# Side-chain replacements at the interface of a minibinder with Ycf3

The site on Ycf3 from Teleostei posed a mixed chemical problem. Its helices and loops placed aliphatic and aromatic side chains beside charged and amide groups, so a binder had to cover nonpolar surface without depriving polar groups of partners.

Target sequence, possibly a single domain: MISEIINRSFQINPLHVHFVFNMKESEGFFLNALKINPSAASCHGNLAVLYHRWGKLDLAKKHYEMSLKLDPNAPGTKENYNMLRRKLEQQQRKTIV

Starting minibinder, 88 residues: MSEFREAVERFDAIYDYYREELRKVDSPEEFEDLMEDAKLDYNIEKGAAVAKLALRGDPDLPEIVRLLNERQLKYMEALREIWREKQR

Predicted starting complex, target first:
């Protein structure tokens, strides 16, 4: 019964329902990990990616910057941060239309 | 090990989702936005699986990370191939 509910959630796969369900679960997990170790660069990096995809771009920016402060050599984090900056520029251009 | 299998299933589901969304995309800008979203979705699922495995001290974690990275790269390449085919 529980597995049936989980399968229905993933098999429905409408964009809105899929992202909301998975993002809240992942957010809770990484926030709890940060309560245990506030200096975990990987947790900040994971939260940054999550908020970036979710569209919470101010939160994403803060967590990317914290992750890079804690581990400047983390693979992929700088690249993802640059992707965020391009997305912010795109949103600014669409507003000017 | 169930975290690894779940991550693989989610990676496969991400590919299936973006393959269908790509059919609706007509401009290079929309394509690049879709690929960025796909990359972020893979990174979310990979990050969650890695963190869960690390918490239980799974000794296979480095190999699991390598396998997940390879799977992501293969799927991202497959999506780009679909786009190239669409442009013929």
């Amino acid at each position: 019964m529980i597995s049936e509910i989980i399968n229905r959630s993933f098999q429905i796969n409408p964009l809105h329902v899929h992202f909301v369900f998975n993002m809240k679960e992942s957010e809770g997990f990484f926030l709890n990990a940060l309560k245990i170790n506030p200096s975990a660069a990987s947790c900040h990096g994971n939260l940054a990616v999550l908020y970036h995809r979710w569209g919470k771009l101010d939160l994403a920016k803060k967590h990317y910057e914290m992750s890079l402060k804690l581990d400047p050599n983390a693979p992929g984090t700088k690249e993802n941060y640059n992707m965020l900056r391009r997305k912010l520029e795109q949103q600014q251009r669409k507003t000017i239309v | 090990m169930s975290e690894f299998r779940e991550a693989v299933e989610r990676f496969d589901a991400i590919y299936d989702y973006y393959r269908e969304e790509l059919r609706k995309v007509d401009s290079p800008e929309e394509f690049e936005d879709l690929m960025e979203d796909a990359k972020l979705d893979y990174n979310i699922e990979k990050g969650a699986a890695v963190a869960k495995l690390a918490l239980r001290g799974d000794p296979d974690l480095p190999e699991i990370v390598r396998l997940l990275n390879e799977r992501q790269l293969k799927y991202m390449e497959a999506l780009r191939e679909i786009w190239r085919e669409k442009q013929r």

All structures and outcomes were computed, not measured, with each effect judged by comparing predicted interfaces. Each mutant was made from, and compared with, the best design so far, termed the baseline.

Initially, binder helix 2 supplied most contacts. Its Leu40 and Ile44 lay against target Val49 and Arg53, while its Glu36, Lys39 and Asp41 formed salt bridges with target Arg86, Glu79 and Arg53, respectively. Further along, the helix covered target Phe29.

## 1. Tyr18Ser, Glu36Trp, Lys39Gln and Asp41Ser

Modelled with the target, the mutant carrying Tyr18Ser, Glu36Trp, Lys39Gln and Asp41Ser appeared a far weaker binder. It could not be placed reliably. The replacements removed the charges behind the starting salt bridges, along with the tyrosine that hydrogen-bonded to target Arg53. Lost polar pairing was a plausible cause, although no single replacement could be blamed.

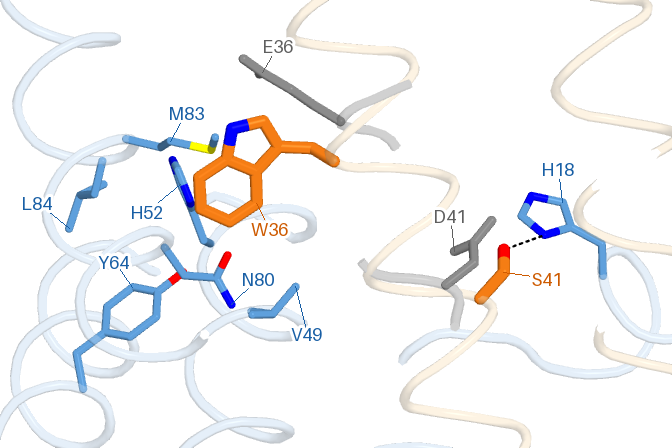
Glu36Trp and Asp41Ser near target His52, Asn80 and Met83, with old side chains in gray, new ones in orange and target residues in blue. Only one of the repeated predictions is pictured each time, with dashes for its possible hydrogen bonds; the text follows the consensus of the predictions, so the two can differ.

## 2. Lys52Pro

As a result of Lys52Pro, predicted affinity fell. The lysine had rested on target Phe29, whereas proline made no lasting contact, and the binder shifted so that its Arg10 met target His18. Proline lacks a backbone amide hydrogen and may also have disturbed helix 2.

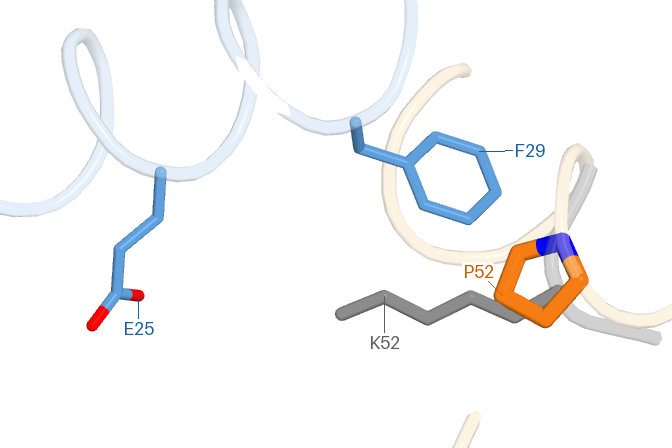
Lys52Pro with target Glu25 and Phe29.

## 3. Gly47Phe

The model suggested that Gly47Phe left affinity lower than before. Glycine had only grazed target Phe30 and Asn46. The new ring lay against target Asn46 and Val49, but the binder moved and its Lys52 left target Phe29, suggesting too little room for a ring at this point on helix 2.

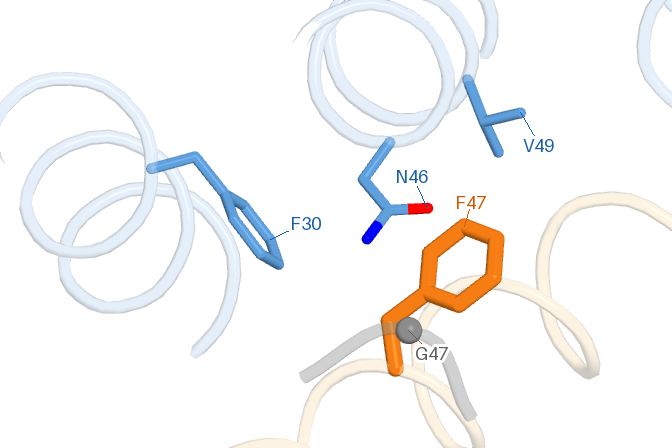
Gly47Phe with target Phe30, Asn46 and Val49.

## 4. Tyr17Leu, Lys39Glu, Leu40Glu and Gly47Trp

For Tyr17Leu, Lys39Glu, Leu40Glu and Gly47Trp, the prediction was sharply reduced binding. No dependable arrangement emerged. Glutamate at 39 may have repelled target Glu79, while glutamate at 40 put a charge where leucine had met target Val49, His52, Arg53 and Met83. Bulk at 47 may have added strain, and the effect of changing Tyr17, previously against target Leu15, could not be separated.

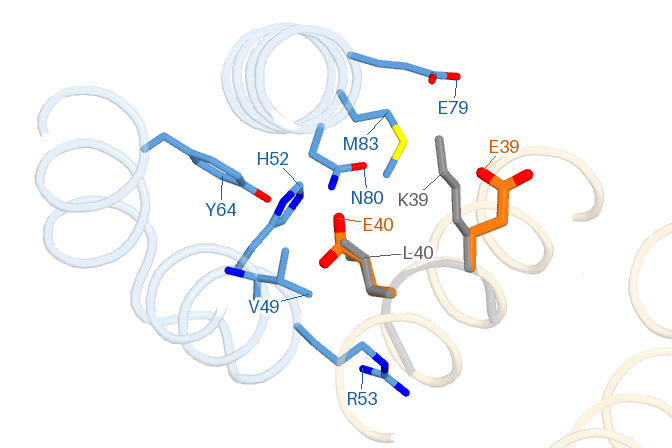
Leu40Glu and Lys39Glu, superimposed on the earlier pose, with target Val49, Arg53, Glu79 and Met83.

## 5. Glu29Lys, Asp33Phe, Glu36Lys and Leu55Lys

The mutant combining Glu29Lys, Asp33Phe, Glu36Lys and Leu55Lys was modelled as a much weaker binder. Its placement was uncertain. Binder positions 29 and 33 had made no stable contact, but lysine at 36 reversed the charge facing target Arg86, and lysine at 55 replaced a nonpolar partner of target Phe29. Either could have contributed.

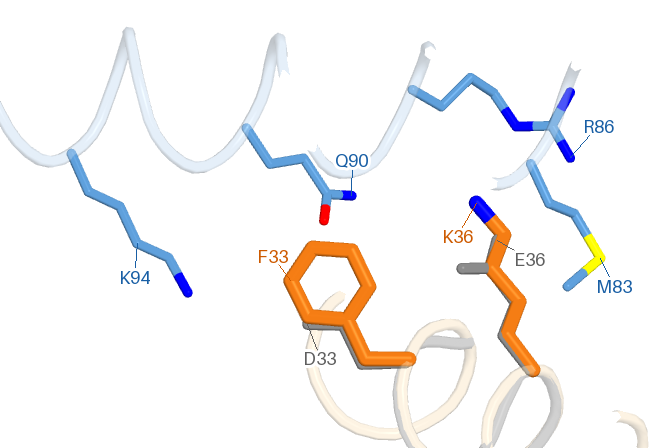
Glu36Lys and Asp33Phe, superimposed on the earlier pose, with target Met83, Arg86, Gln90 and Lys94.

## 6. Ile44Met

With Ile44Met, computed affinity for the target declined. Isoleucine had fitted against target Val49, Leu50 and Arg53; methionine exchanged Val49 for Met23 as the binder shifted. Binder Ile14 and Tyr17 gained contacts with target Phe19 and Asn13, but the longer, more flexible side chain apparently suited this patch less well than a compact, branched one.

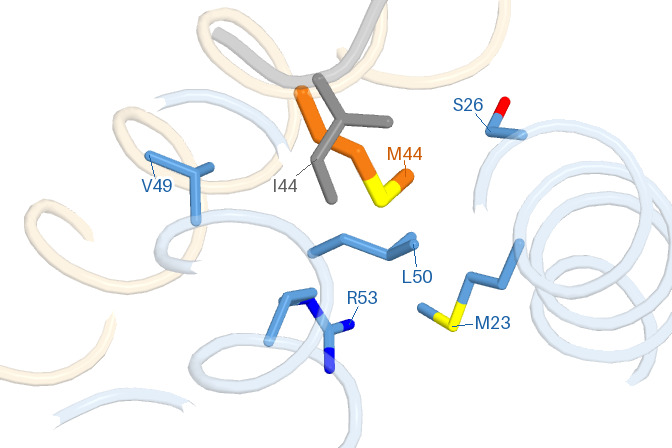
Ile44Met with target Met23, Val49, Leu50 and Arg53.

## 7. Ala51Thr

The model indicated that Ala51Thr left affinity higher than before. Threonine kept alanine's contact with target Phe29 and added a hydrogen bond to target Asn46. Its methyl and hydroxyl groups probably suited a spot where an aromatic ring adjoined an amide. This mutant became the baseline.

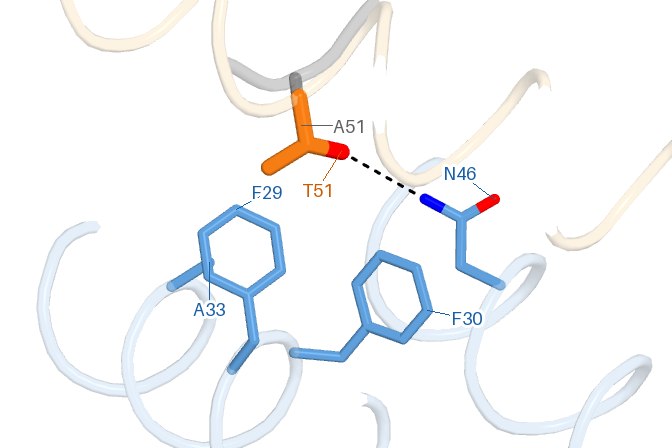
Ala51Thr with target Phe29, Phe30, Ala33 and Asn46.

## 8. Arg10Lys, Glu36Asp, Asp37Gln and Glu45Ala

The prediction for Arg10Lys, Glu36Asp, Asp37Gln and Glu45Ala was stronger binding. Binder position 10 traded a glancing contact with target His18 for packing on Val20, and Asp36 preserved the contacts with target Met83 and Arg86. Gln37 now only brushed target Arg53, and Ala45 gave up a marginal contact with target His18.

In the shifted complex, binder Ile14 reached target Val20, Asp41 moved from target Phe19 to Phe21, and Asn43 hydrogen-bonded to target Asn80. A better fit to the target loop may have explained the gain. All four replacements were carried forward.

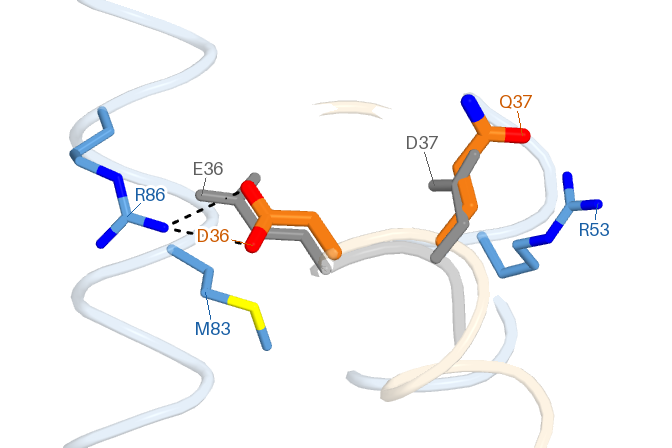
Glu36Asp and Asp37Gln with target Arg53, Met83 and Arg86.

## 9. Asp16Asn, Asp36Glu, Leu40His and Asp41Ser

In the modelled complex, the Asp16Asn, Asp36Glu, Leu40His and Asp41Ser mutant seemed a far weaker binder. It sat differently, and all four positions lost their contacts, including packing on target Ile6 and the salt bridges to target Arg86 and Arg53. Since glutamate at 36 had been accommodated earlier, the changes at 40 and 41 were likelier causes.

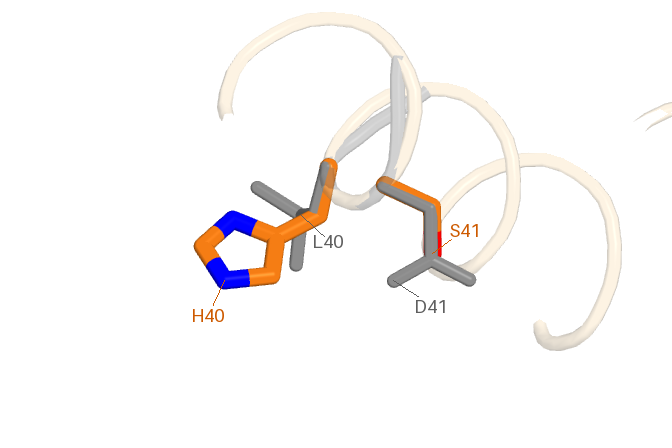
Leu40His and Asp41Ser, with the old binder superimposed on the new pose and no target residue near enough to draw.

## 10. Arg56Ala

As a result of Arg56Ala, predicted affinity was essentially neither gained nor lost. Neither side chain at this helix 2 position engaged the target consistently, which fitted the lack of effect. The baseline kept its arginine.

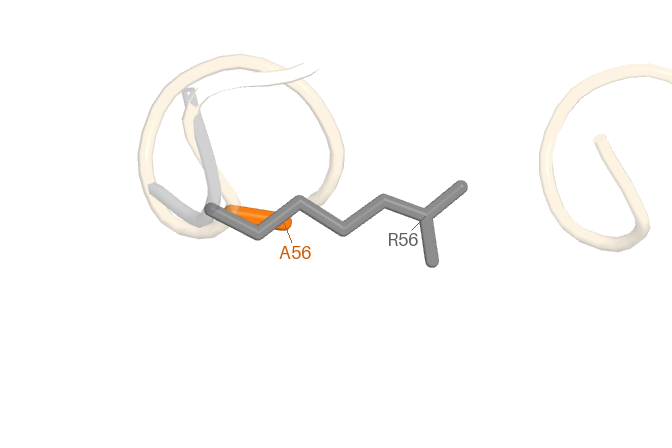
Arg56Ala, with no target residue near enough to draw.

## 11. Ala13Glu, Tyr17Leu, Glu30Gln and Asn43Leu

According to the model, Ala13Glu, Tyr17Leu, Glu30Gln and Asn43Leu together raised affinity. As the binder shifted, its position 13 moved from target Ile6 to Val20, and position 17 from target His16 to Val17 and His18. Gln30 came just within reach of target Leu15, while Leu43 exchanged the hydrogen bond to target Asn80 for packing on Val49.

Binder Lys10 also gained a hydrogen bond to the target Val20 backbone and contact with Phe21, and binder Tyr18 met target Val17. Fuller coverage of the nonpolar loop by helix 1 probably helped, though no replacement was isolated. All four entered the baseline.

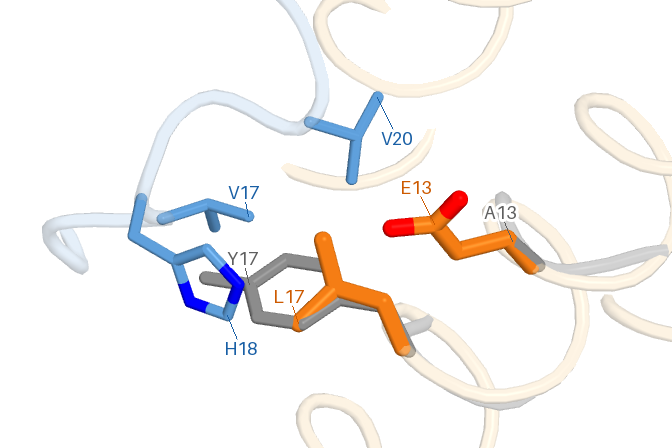
Tyr17Leu and Ala13Glu near target Val17, His18 and Val20, with the old binder superimposed on the new pose.

## 12. Asp33Gln, Lys39Asp, Ile44Gln and Leu55Val

For Asp33Gln, Lys39Asp, Ile44Gln and Leu55Val, expected binding was steeply down. No reliable complex was obtained. In the baseline, Asp33 had skimmed the target loop, Lys39 had hydrogen-bonded to target Asn80, and Leu55 had rested on target Ile36. Ile44 had lain against target Phe21, Leu50 and Arg53, where burying a polar amide may have been costly.

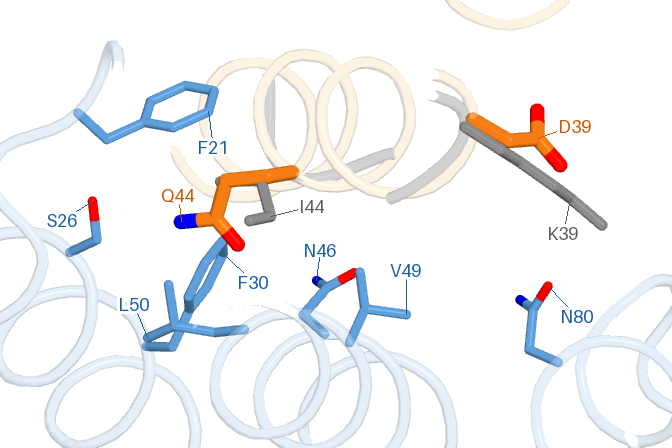
Ile44Gln and Lys39Asp, superimposed on the earlier pose, with target Phe21, Val49, Leu50 and Asn80.

## 13. Glu13Leu, Lys39Trp, Leu40Phe and Asp41Glu

The mutant bearing Glu13Leu, Lys39Trp, Leu40Phe and Asp41Glu appeared, when modelled, to bind far more weakly. Trp39 still hydrogen-bonded to target Asn80, Phe40 retained leucine's partners, and Glu41 still paired with target Arg53. However, binder positions 10 and 13 lost target Val20, and Lys24 lost target Leu15. Larger side chains on helix 2 may have loosened helix 1, despite a regained hydrogen bond from binder Tyr18 to target Arg53.

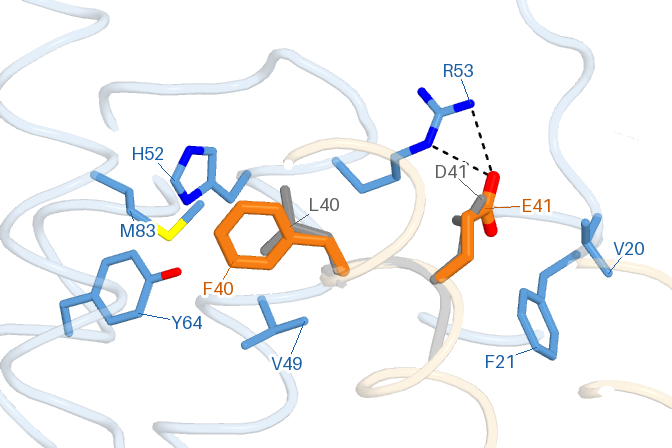
Leu40Phe and Asp41Glu with target Val20, Val49, His52, Arg53 and Met83.

## 14. Asp33Ser

Following Asp33Ser, computed affinity stayed about the same. Aspartate had lightly touched target Pro14 and Leu15, and serine brushed only Pro14, consistent with a peripheral position. New contacts from binder Tyr18 to target Arg53 and binder Leu34 to target Val17 brought no evident benefit, and the replacement was not retained.

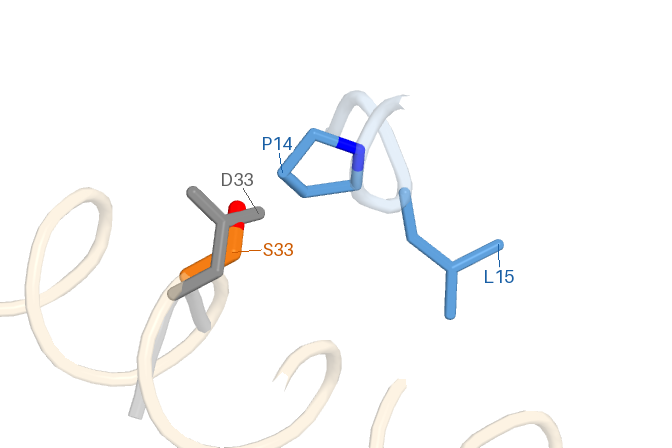
Asp33Ser with target Pro14 and Leu15.

## 15. Ser2Thr, Tyr15Phe, Asp16Ala and Arg19Lys

The model suggested that Ser2Thr, Tyr15Phe, Asp16Ala and Arg19Lys left affinity roughly where it was. None of these helix 1 positions had a persistent target contact before or after, which probably explained their tolerance. The baseline was unchanged.

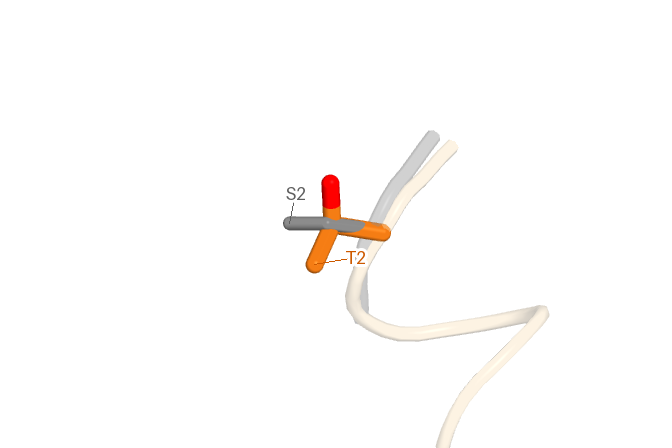
Ser2Thr, with no target residue near enough to draw.

## 16. Lys10Arg, Tyr18Phe, Asp41Gly and Ala45Thr

The prediction for Lys10Arg, Tyr18Phe, Asp41Gly and Ala45Thr was a large drop in binding. The binder adopted another orientation, in which these positions lost their hold on target Val17, Val20, Phe21 and Arg53. Glycine at 41 removed a salt bridge and may have destabilized helix 2, but its effect could not be separated from the others.

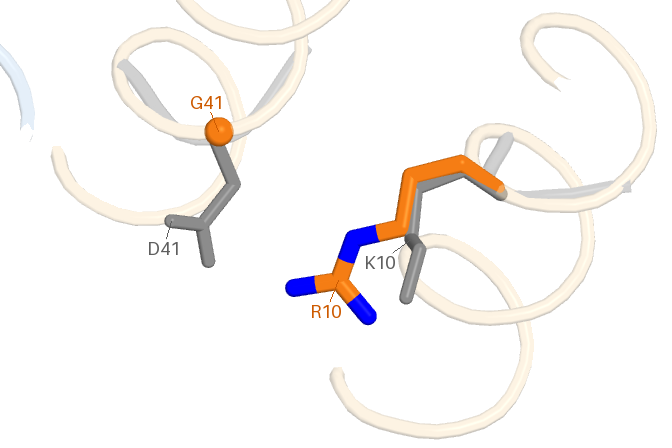
Asp41Gly and Lys10Arg, with the old binder superimposed on the new pose and no target residue near enough to draw.

## 17. Glu13Met, Glu29Lys, Asp33Asn and Ile44Tyr

As a result of Glu13Met, Glu29Lys, Asp33Asn and Ile44Tyr, much predicted affinity was lost. Met13 kept target Val20 and added Ile2, while binder positions 29 and 33 remained marginal. Tyr44 left target Arg53, reached Met23 and Phe30, and hydrogen-bonded to Ser26. Binder Thr51 and Leu55 gained contacts, but Lys10 lost its hydrogen bond, and Leu17 and Tyr18 left target Val17. The large ring may have levered helix 1 away from the loop.

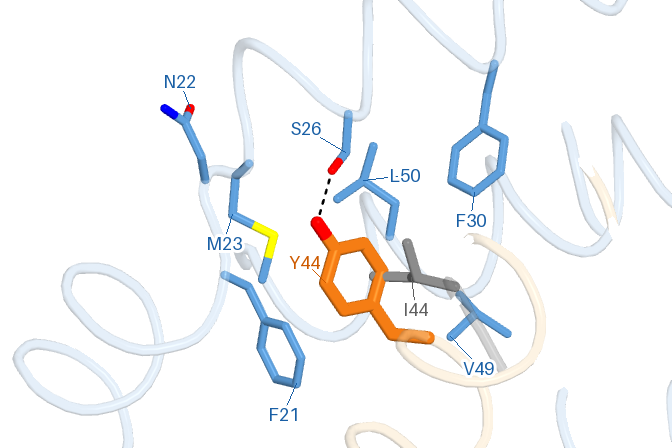
Ile44Tyr with target Phe21, Met23, Ser26, Phe30 and Leu50.

## 18. Ile14His, Leu17Ile, Val25Ile and Ile44Lys

The model indicated that Ile14His, Leu17Ile, Val25Ile and Ile44Lys left affinity far lower. The binder could not be positioned with confidence. The replacements at 17, beside target Val17 and His18, and at the peripheral loop position 25 were conservative. Likelier causes were polar histidine where Ile14 had covered target Val20, and charged lysine where Ile44 had met target Phe21 and Leu50.

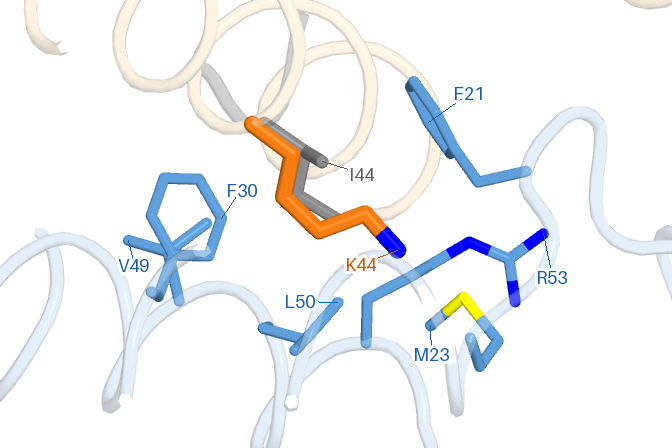
Ile44Lys, superimposed on the earlier pose, with target Phe21, Val49, Leu50 and Arg53.

## The interface favored by the predictions

Mutant 11 was the best design and was predicted to bind far better than the starting minibinder, with a confidently modelled interface. It carried Arg10Lys, Ala13Glu, Tyr17Leu, Glu30Gln, Glu36Asp, Asp37Gln, Asn43Leu, Glu45Ala and Ala51Thr.

Final sequence: MSEFREAVEKFDEIYDLYREELRKVDSPEQFEDLMDQAKLDYLIAKGAAVTKLALRGDPDLPEIVRLLNERQLKYMEALREIWREKQR

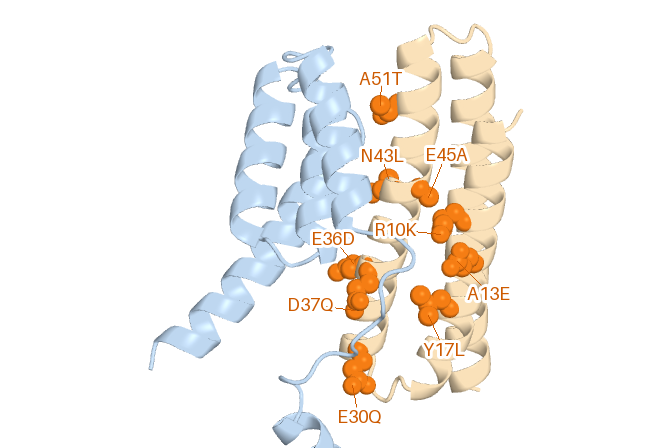
The final complex, with the target in pale blue, the binder in pale orange and side chains that differ from the start as orange spheres.

On binder helix 2, the predictions favored aliphatic Leu40, Leu43 and Ile44 over the patch around target Val49, Asp41 paired with target Arg53, and a small hydroxyl-bearing residue, Thr51, beside target Phe29 and Asn46. Polar Gln37 and Lys39 supplied hydrogen bonds to the target's Leu15 backbone and Asn80. On helix 1, they favored Lys10 bonded to the target Val20 backbone, with Glu13, Ile14, Leu17 and Tyr18 covering the target loop from Val17 to Val20. Among the gains, only Thr51 was tested alone.

Single replacements argued against proline at binder position 52, a bulky ring at 47 and methionine at 44. Combined replacements argued, less directly, against polar or aromatic residues at 40 and 44, charge reversal at 36 or 39, and replacing Asp41. Overall, the predictions favored side chains that let both helices stay seated over larger ones that added local contacts but displaced others.